# Recognition of ParA by a nanobody

A surface that mixes small nonpolar groups with charged side chains poses a double problem: a binder must displace water from the first while leaving the second solvated or paired. The site considered here, on the chromosome partitioning protein ParA from Pseudomonadota, is such a surface, assembled from helices, strands and loops.

Target sequence: MRTVAIAINKGGVGKTTLTKHLGTAATAAGLNVIILDMDSQQNATSWGKRRSQQRDEPLPVVRFVTENDLAEELERARAAGCDVALIDTPPGRSAEAPAAVEAADFVLIPFWLESDAFDGLGKTAGLARRLGTPAVGVLNFATPNSRSHEDAARSVLDALNVSMSPVVLHRYEAYRLANPKGLTVQEMEPDSRAAAEIAALWEWLSAEVQLCTDAQVQEGAA

Starting nanobody: QVQLVESGGGMVQPGGSLRLSCAASGFTFSKRAMSWVRRAPGKGPEWVSTINRNGDSTYYADSVKGRFTISRDNAKNTLYLQMNSLKPEDTALYYCARGFNFPDFVNQSGYWGQGTQVTVSS

Structure prediction before any mutation:
Amino acid sequence: MRTVAIAINKGGVGKTTLTKHLGTAATAAGLNVIILDMDSQQNATSWGKRRSQQRDEPLPVVRFVTENDLAEELERARAAGCDVALIDTPPGRSAEAPAAVEAADFVLIPFWLESDAFDGLGKTAGLARRLGTPAVGVLNFATPNSRSHEDAARSVLDALNVSMSPVVLHRYEAYRLANPKGLTVQEMEPDSRAAAEIAALWEWLSAEVQLCTDAQVQEGAA
Amino acid sequence: QVQLVESGGGMVQPGGSLRLSCAASGFTFSKRAMSWVRRAPGKGPEWVSTINRNGDSTYYADSVKGRFTISRDNAKNTLYLQMNSLKPEDTALYYCARGFNFPDFVNQSGYWGQGTQVTVSS
């Protein structure tokens, strides 16, 4: 089992959206997936309930968890055959982010180009570095065809000595439209650029955390 | 429509054996992990076992390890649970479920069948 924390001490950066989309991508790749929702507002948990009520596919499993219960829930998931656990952290609460990073094999730090995001990014990256956990920044909400957003993001991550994801997530309305339906962009608009970006991010992440998927096994054998 | 139909339950003495079956339809069975879940009288649901889509990886709750064997036949769209050395505490309504599923799973009426009763008593 591999554990990935989606963490930053800043709201409005797309942590829950990223968690849902990566969890759905991992499930479509044939993996046993759990999403652990650490936010007291339970936005990922609510999405999971809408998904179950409105779709014939109630997966991935989404569970609310407190920081005190996180280690036990991860062990239960591992023992039950979970392949990947994704931890969604809330903004502005310090206890949840340290617990998630401490439990994780890998940290994704979603961010966008606002000054407040840089402070949260630096704190999360510093924590991961102190714990020896690999951490990678993911630029979100990029304007399509905006080279300056990508260049600015690289400069911020270089200054913080943090690696950047090779995949940039852009702003698409499909993310907003999918959420109330209990869907992801891959399910709602499978041929869209939004869907392609999530697929590419998942393929990259699965390689980084050494997850075996059907596509990766076939490519590895070749 | 997804349909899951459990069978093979019954009454058995302690130490006995039963084999449960789950006939699946309305989805691509061979592309999904499958699980068994049970509900004892007056208790919440308890995860029992999970099998990967290929059948090459199996997982068990501690309470059933070494006594129960999960298997699948993808050609017949059928999931099985071989239960040996049955104990009174195994008395429950047994459900099959599509996918990886946790003991506290949300009620999904399309994801489990009506169940099959297993009663272990002397």

All structures and binding changes are computed rather than measured, reflecting how a structure prediction model rates each variant's interface. Residues are numbered sequentially along each chain, without an antibody numbering scheme. Each round mutates the parent, the best nanobody so far, and is judged against it.

## Round 1: Phe100 to Gly and Phe102 to Tyr

Changing Phe100 to Gly and Phe102 to Tyr, both in CDR3, is predicted to be strongly deleterious. In the parent, Phe100 lies against target Asn32, Ala80, Gly81 and Cys82, while Phe102 covers target Ile34, Arg63, Arg76, Ala77 and Ala80. The variant cannot be placed reliably on ParA. Losing one ring or burying a new hydroxyl on the other could be responsible.

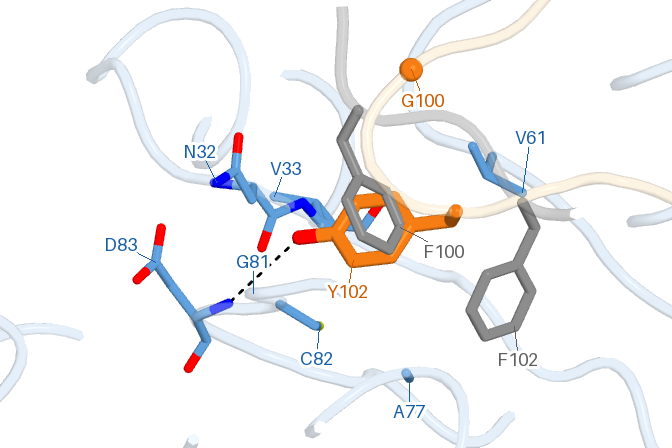
Phe100 to Gly and Phe102 to Tyr near target Asn32, Ala77 and Cys82, with old side chains gray, new ones orange and target residues blue. Here and below, any dashes link polar atoms that lie close in one sampled model; the text goes by what most predictions agree on, which may be fewer bonds.

## Round 2: Ala33 to Leu

With Ala33 to Leu in CDR1, predicted affinity is much lower. The alanine only grazes target Asn32, and the leucine variant has no dependable binding geometry. Since so little contact is at stake, the likely cause is a lack of room for the branched side chain.

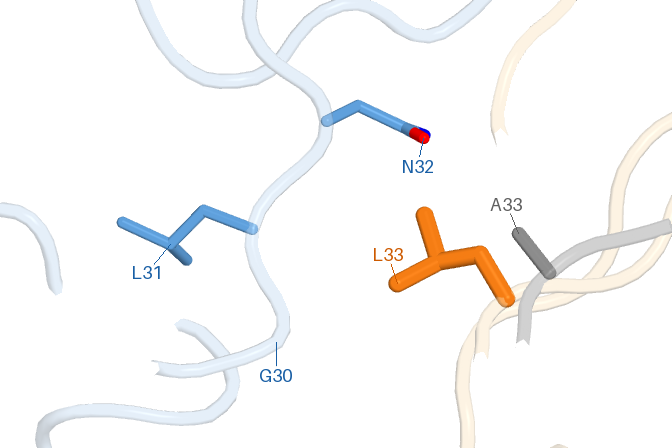
Ala33 to Leu beside target Gly30, Leu31 and Asn32.

## Round 3: Phe100 to Val and Pro103 to Glu

The CDR3 pair Phe100 to Val and Pro103 to Glu lowers predicted affinity sharply. No convincing complex emerges. Valine may be too short to replace the ring against target Asn32 and Cys82, but glutamate also removes the backbone constraint of a proline that brushes target Arg76, so the blame cannot be assigned.

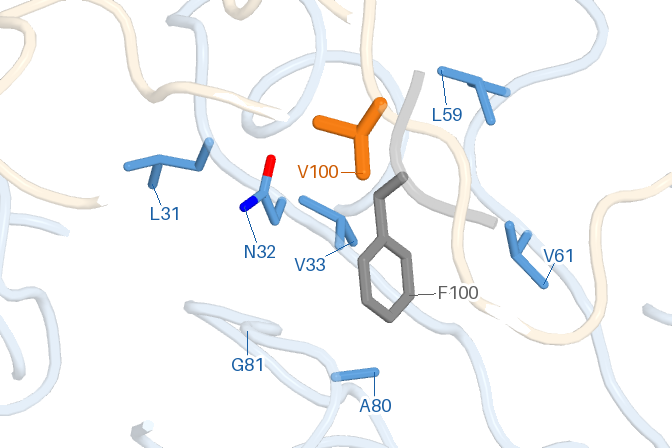
Phe100 to Val among target Asn32, Val61, Ala80 and Gly81.

## Round 4: Ala33 to Met and Arg53 to Gln

Ala33 to Met in CDR1, with Arg53 to Gln in CDR2, is predicted to be highly deleterious. Glutamine cannot reproduce the arginine's salt bridge to target Asp214, and methionine adds bulk near target Asn32. Crowding would agree with round 2, although the variant's placement is too uncertain to show it.

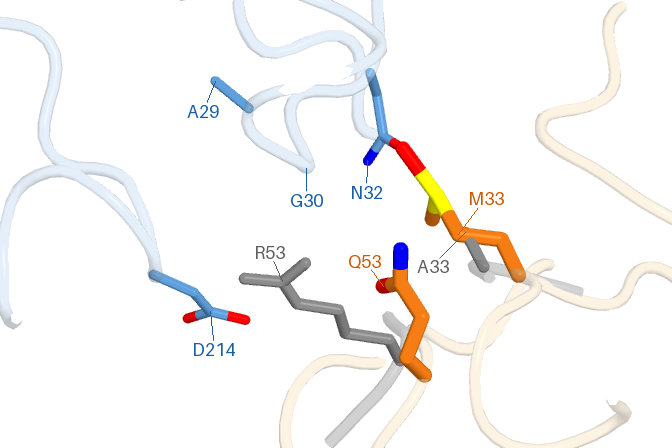
Ala33 to Met and Arg53 to Gln with target Gly30, Asn32 and Asp214.

## Round 5: Thr50 to Tyr and Phe100 to Leu

Predicted affinity falls steeply when Thr50 to Tyr in CDR2 accompanies Phe100 to Leu in CDR3. The threonine lightly touches target Asn32 and Ala80, both also partners of Phe100. With no reliable complex to inspect, either an intruding tyrosine or the loss of the flat phenyl face is a plausible cause.

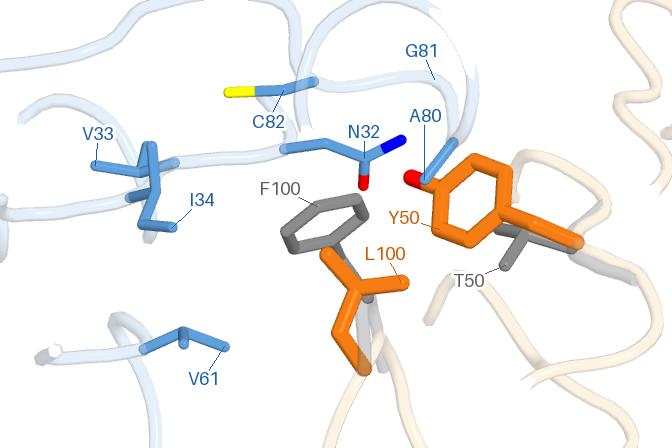
Thr50 to Tyr and Phe100 to Leu, overlaid on the parent's pose, near target Asn32 and Ala80.

## Round 6: Arg53 to Leu and Gln108 to His

Together, Arg53 to Leu in CDR2 and Gln108 to His in CDR3 are predicted to be neutral. Leucine gives up the salt bridge to target Asp214 and rests against target Gly30. Histidine stays against target Ser52 without the glutamine's hydrogen bond. Both polar links seem replaceable, perhaps because water competes for them. The parent is retained.

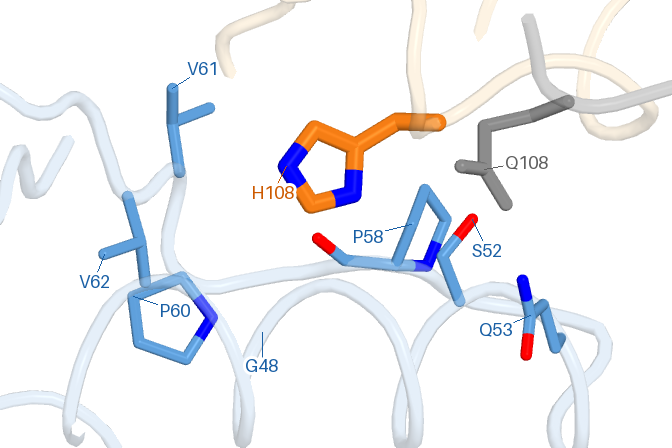
Gln108 to His near target Ser52, Gln53 and Val61.

## Round 7: Phe102 to Asp and Tyr111 to Phe

Mutating Phe102 to Asp and Tyr111 to Phe in CDR3 gives far lower predicted affinity. The bound arrangement becomes uncertain. Phenylalanine preserves the ring that meets target Asp56 and Pro58 in the parent, whereas aspartate brings charge to a position facing target Ile34, Ala77 and Ala80. Desolvating that charge is a plausible cost, though the mutations are not tested separately.

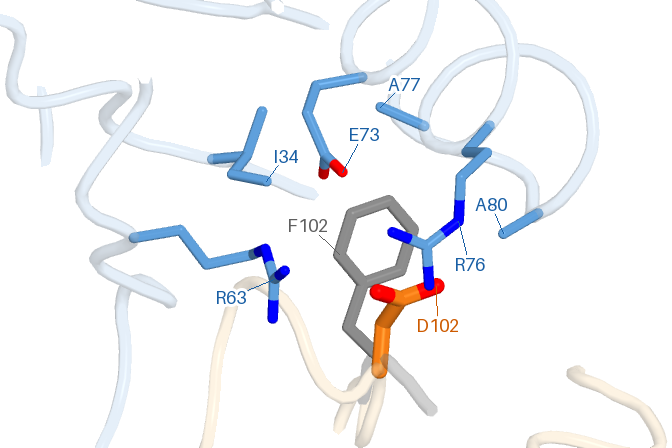
Phe102 to Asp, overlaid on the parent's pose, with target Ile34, Arg63 and Arg76.

## Round 8: Gly26 to Asp and Pro103 to Ala

Gly26 to Asp in CDR1 and Pro103 to Ala in CDR3 leave predicted affinity essentially unchanged. Position 26 has no persistent target contact in either form. The proline's faint contact with target Arg76 disappears, as does the hydrogen bond from binder Gln108 to target Ser52. The proline appears dispensable, but neither mutation is kept.

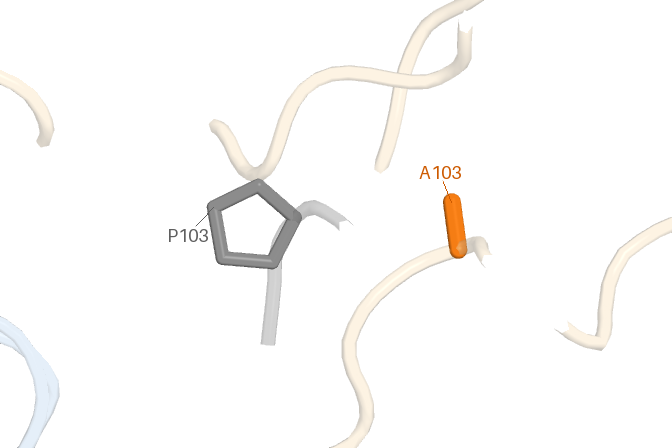
Pro103 to Ala, with the parent overlaid on the new pose and no target residue close enough to draw.

## Round 9: Ala33 to Gln and Arg53 to Val

A large drop in predicted affinity follows Ala33 to Gln in CDR1 and Arg53 to Val in CDR2. No trustworthy complex is obtained. Valine cannot pair with target Asp214, but that loss is tolerated in round 6, so suspicion falls on the enlarged side chain at binder position 33.

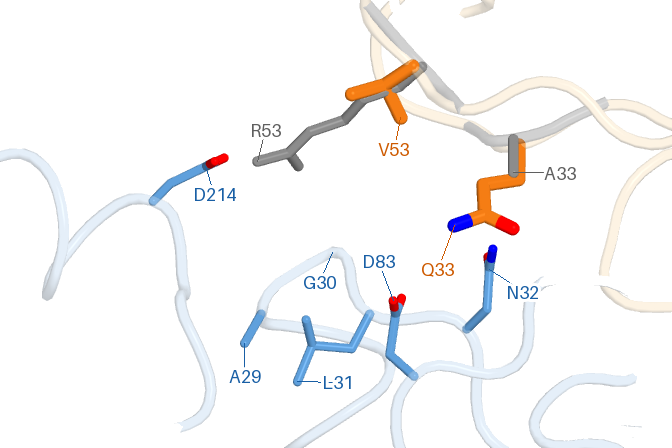
Ala33 to Gln and Arg53 to Val, overlaid on the parent's pose, near target Gly30, Asn32 and Asp214.

## Round 10: Pro103 to Trp and Gln108 to Arg

The predicted effect of Pro103 to Trp and Gln108 to Arg, both in CDR3, is neutral. The nanobody shifts, and tryptophan spreads over target Ile34, Arg63, Arg76 and Ala77, while binder Phe102 loses the first three. Arginine leaves target Ser52 and just reaches target Gln53. One ring seems largely to take over another's work, and the starting design remains the parent.

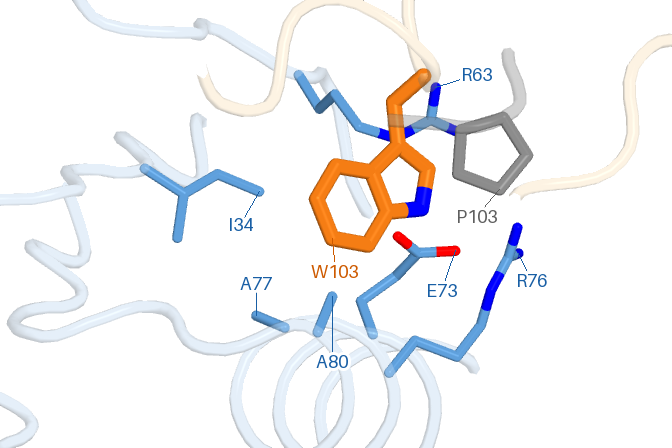
Pro103 to Trp with target Ile34, Arg63, Arg76 and Ala77.

## Round 11: Asn52 to Gln and Phe102 to Ser

Combining Asn52 to Gln in CDR2 with Phe102 to Ser in CDR3 is predicted to be severely deleterious. The asparagine has no lasting contact with ParA, and the variant finds no well-defined binding mode. Serine would probably leave the patch around target Ile34 uncovered, though an indirect effect of the glutamine cannot be excluded.

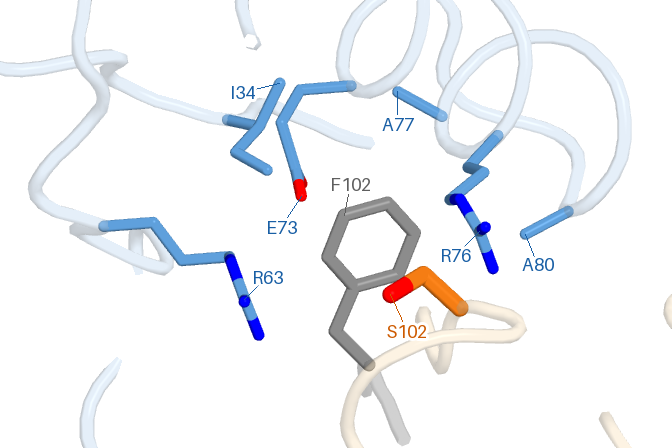
Phe102 to Ser near target Ile34, Arg76, Ala77 and Ala80.

## Round 12: Arg32 to Tyr and Asn101 to Gly

Arg32 to Tyr in CDR1, with Asn101 to Gly in CDR3, is predicted to be beneficial. The salt bridge to target Glu57 becomes a hydrogen bond, and the tyrosine ring meets target Leu59. Glycine skims target Ala80, whereas the asparagine has no regular partner. Binder Phe100 exchanges target Gly81 for Val33, while binder Asp104 and Gln108 lose their polar links to target Arg76 and Ser52, respectively.

Added nonpolar contact or a more pliable CDR3 may outweigh those losses. Both mutations enter the new parent.

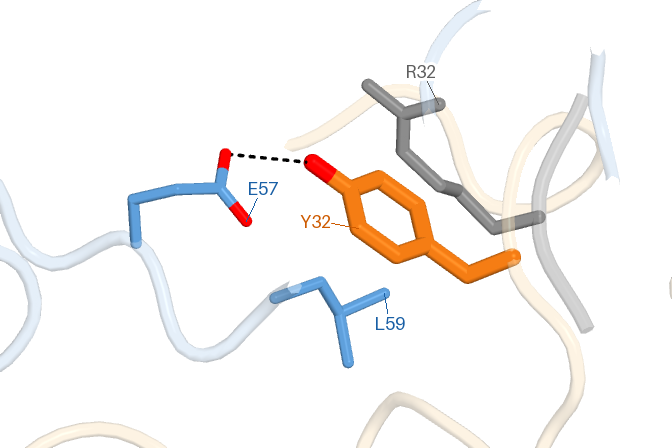
Arg32 to Tyr beside target Glu57 and Leu59.

## Round 13: Tyr59 to Phe and Phe105 to Tyr

Predicted affinity is higher with Tyr59 to Phe in CDR2 and Phe105 to Tyr in CDR3. Binder position 59 lies on target Ala80 and Gly81 with or without its hydroxyl. Position 105, previously against only target Val61, now also covers Ile34, Arg63 and Ala77, and hydrogen-bonds to Glu73 and the Ala77 backbone.

Binder Phe102 cedes target Ile34 and Ala77, binder Asp104 regains target Arg76, and binder Arg53 reaches target Gly30. Tyrosine seems well suited to a nonpolar patch with a polar rim, though the gain belongs to the pair. Both are carried forward.

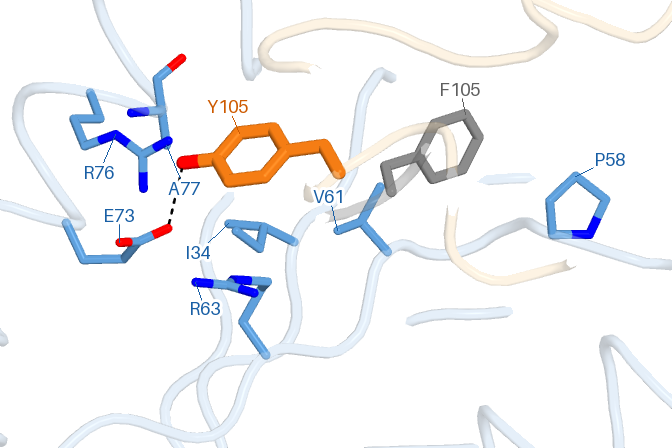
Phe105 to Tyr among target Ile34, Val61, Arg63, Glu73 and Ala77.

## Round 14: Tyr105 to Arg

On its own, Tyr105 to Arg in CDR3 is predicted to be deleterious. Arginine keeps none of the tyrosine's contacts, possibly because target Arg63 and Arg76 repel it. Binder Phe100 and Phe102 move onto target Ile34, apparently without compensating, and binder Arg98 loses its salt bridge to target Asp56. Tyr105 stays.

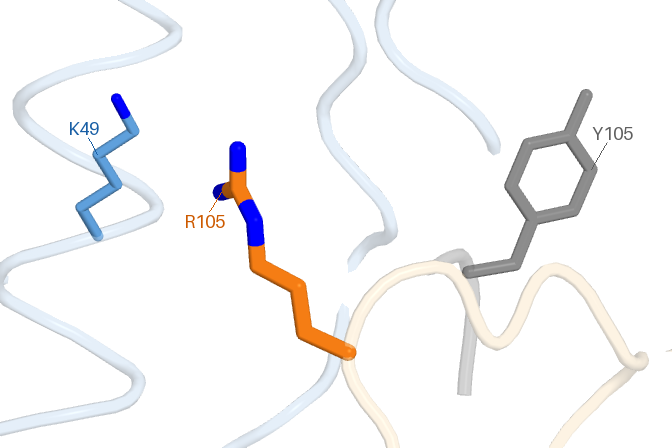
Tyr105 to Arg with target Lys49, the parent overlaid on the new pose.

## Round 15: Phe102 to Pro

Changing Phe102 to Pro in CDR3 gives much higher predicted affinity. The parent's ring contacts target Arg76 and Ala80, and proline keeps only Arg76. Binder Tyr32 switches its hydrogen bond to the backbone of target Glu57 and leaves Leu59. The backbone of binder Gln108 bonds to target Ser52, while binder Arg98 loses its bond to the backbone of target Asp56.

These exchanges do not explain so large a gain. With Tyr105 now covering target Ile34, the ring at 102 may be redundant, and proline may hold the loop in a favorable shape. The mutation is kept.

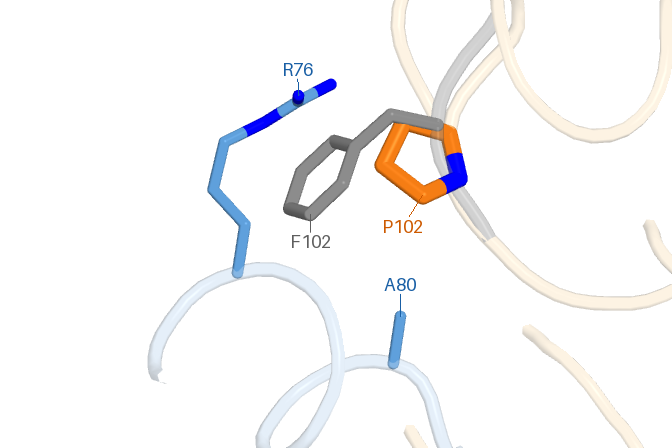
Phe102 to Pro next to target Arg76 and Ala80.

## The resulting complex

The best design comes from round 15 and carries Arg32 to Tyr, Tyr59 to Phe, Asn101 to Gly, Phe102 to Pro and Phe105 to Tyr. Its interface is modelled with confidence, and its predicted affinity is far above that of the start.

Final sequence: QVQLVESGGGMVQPGGSLRLSCAASGFTFSKYAMSWVRRAPGKGPEWVSTINRNGDSTFYADSVKGRFTISRDNAKNTLYLQMNSLKPEDTALYYCARGFGPPDYVNQSGYWGQGTQVTVSS

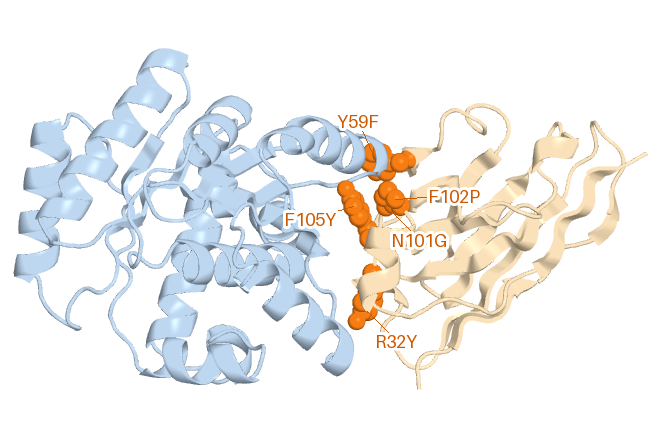
The whole final complex, with ParA pale blue, the nanobody pale orange and side chains that differ from the start as orange spheres.

## What ParA asks of a binder

The predictions favor two aromatic anchors in CDR3: Phe100 against target Asn32, Val33, Val61 and Cys82, and Tyr105 over target Ile34 and Ala77, with a hydrogen bond to Glu73. Binder Trp47 and Phe59 extend this cover to target Ala80, and Tyr32 engages the target loop around Glu57. Between the anchors, Gly101 and Pro102 are favored, although proline is tested only with Tyr105 present.

Complementary charges surround this core. Binder Asp104 pairs with target Arg63 and Arg76, Arg98 with target Asp56, and Arg53 with target Asp214, though this last pair appears replaceable. Binder positions 103 and 108 also accept varied side chains.

The predictions disfavor enlarging binder Ala33 or placing arginine at 105. Paired mutations also caution against removing the Phe100 ring, or making position 102 polar while it provides the cover for target Ile34.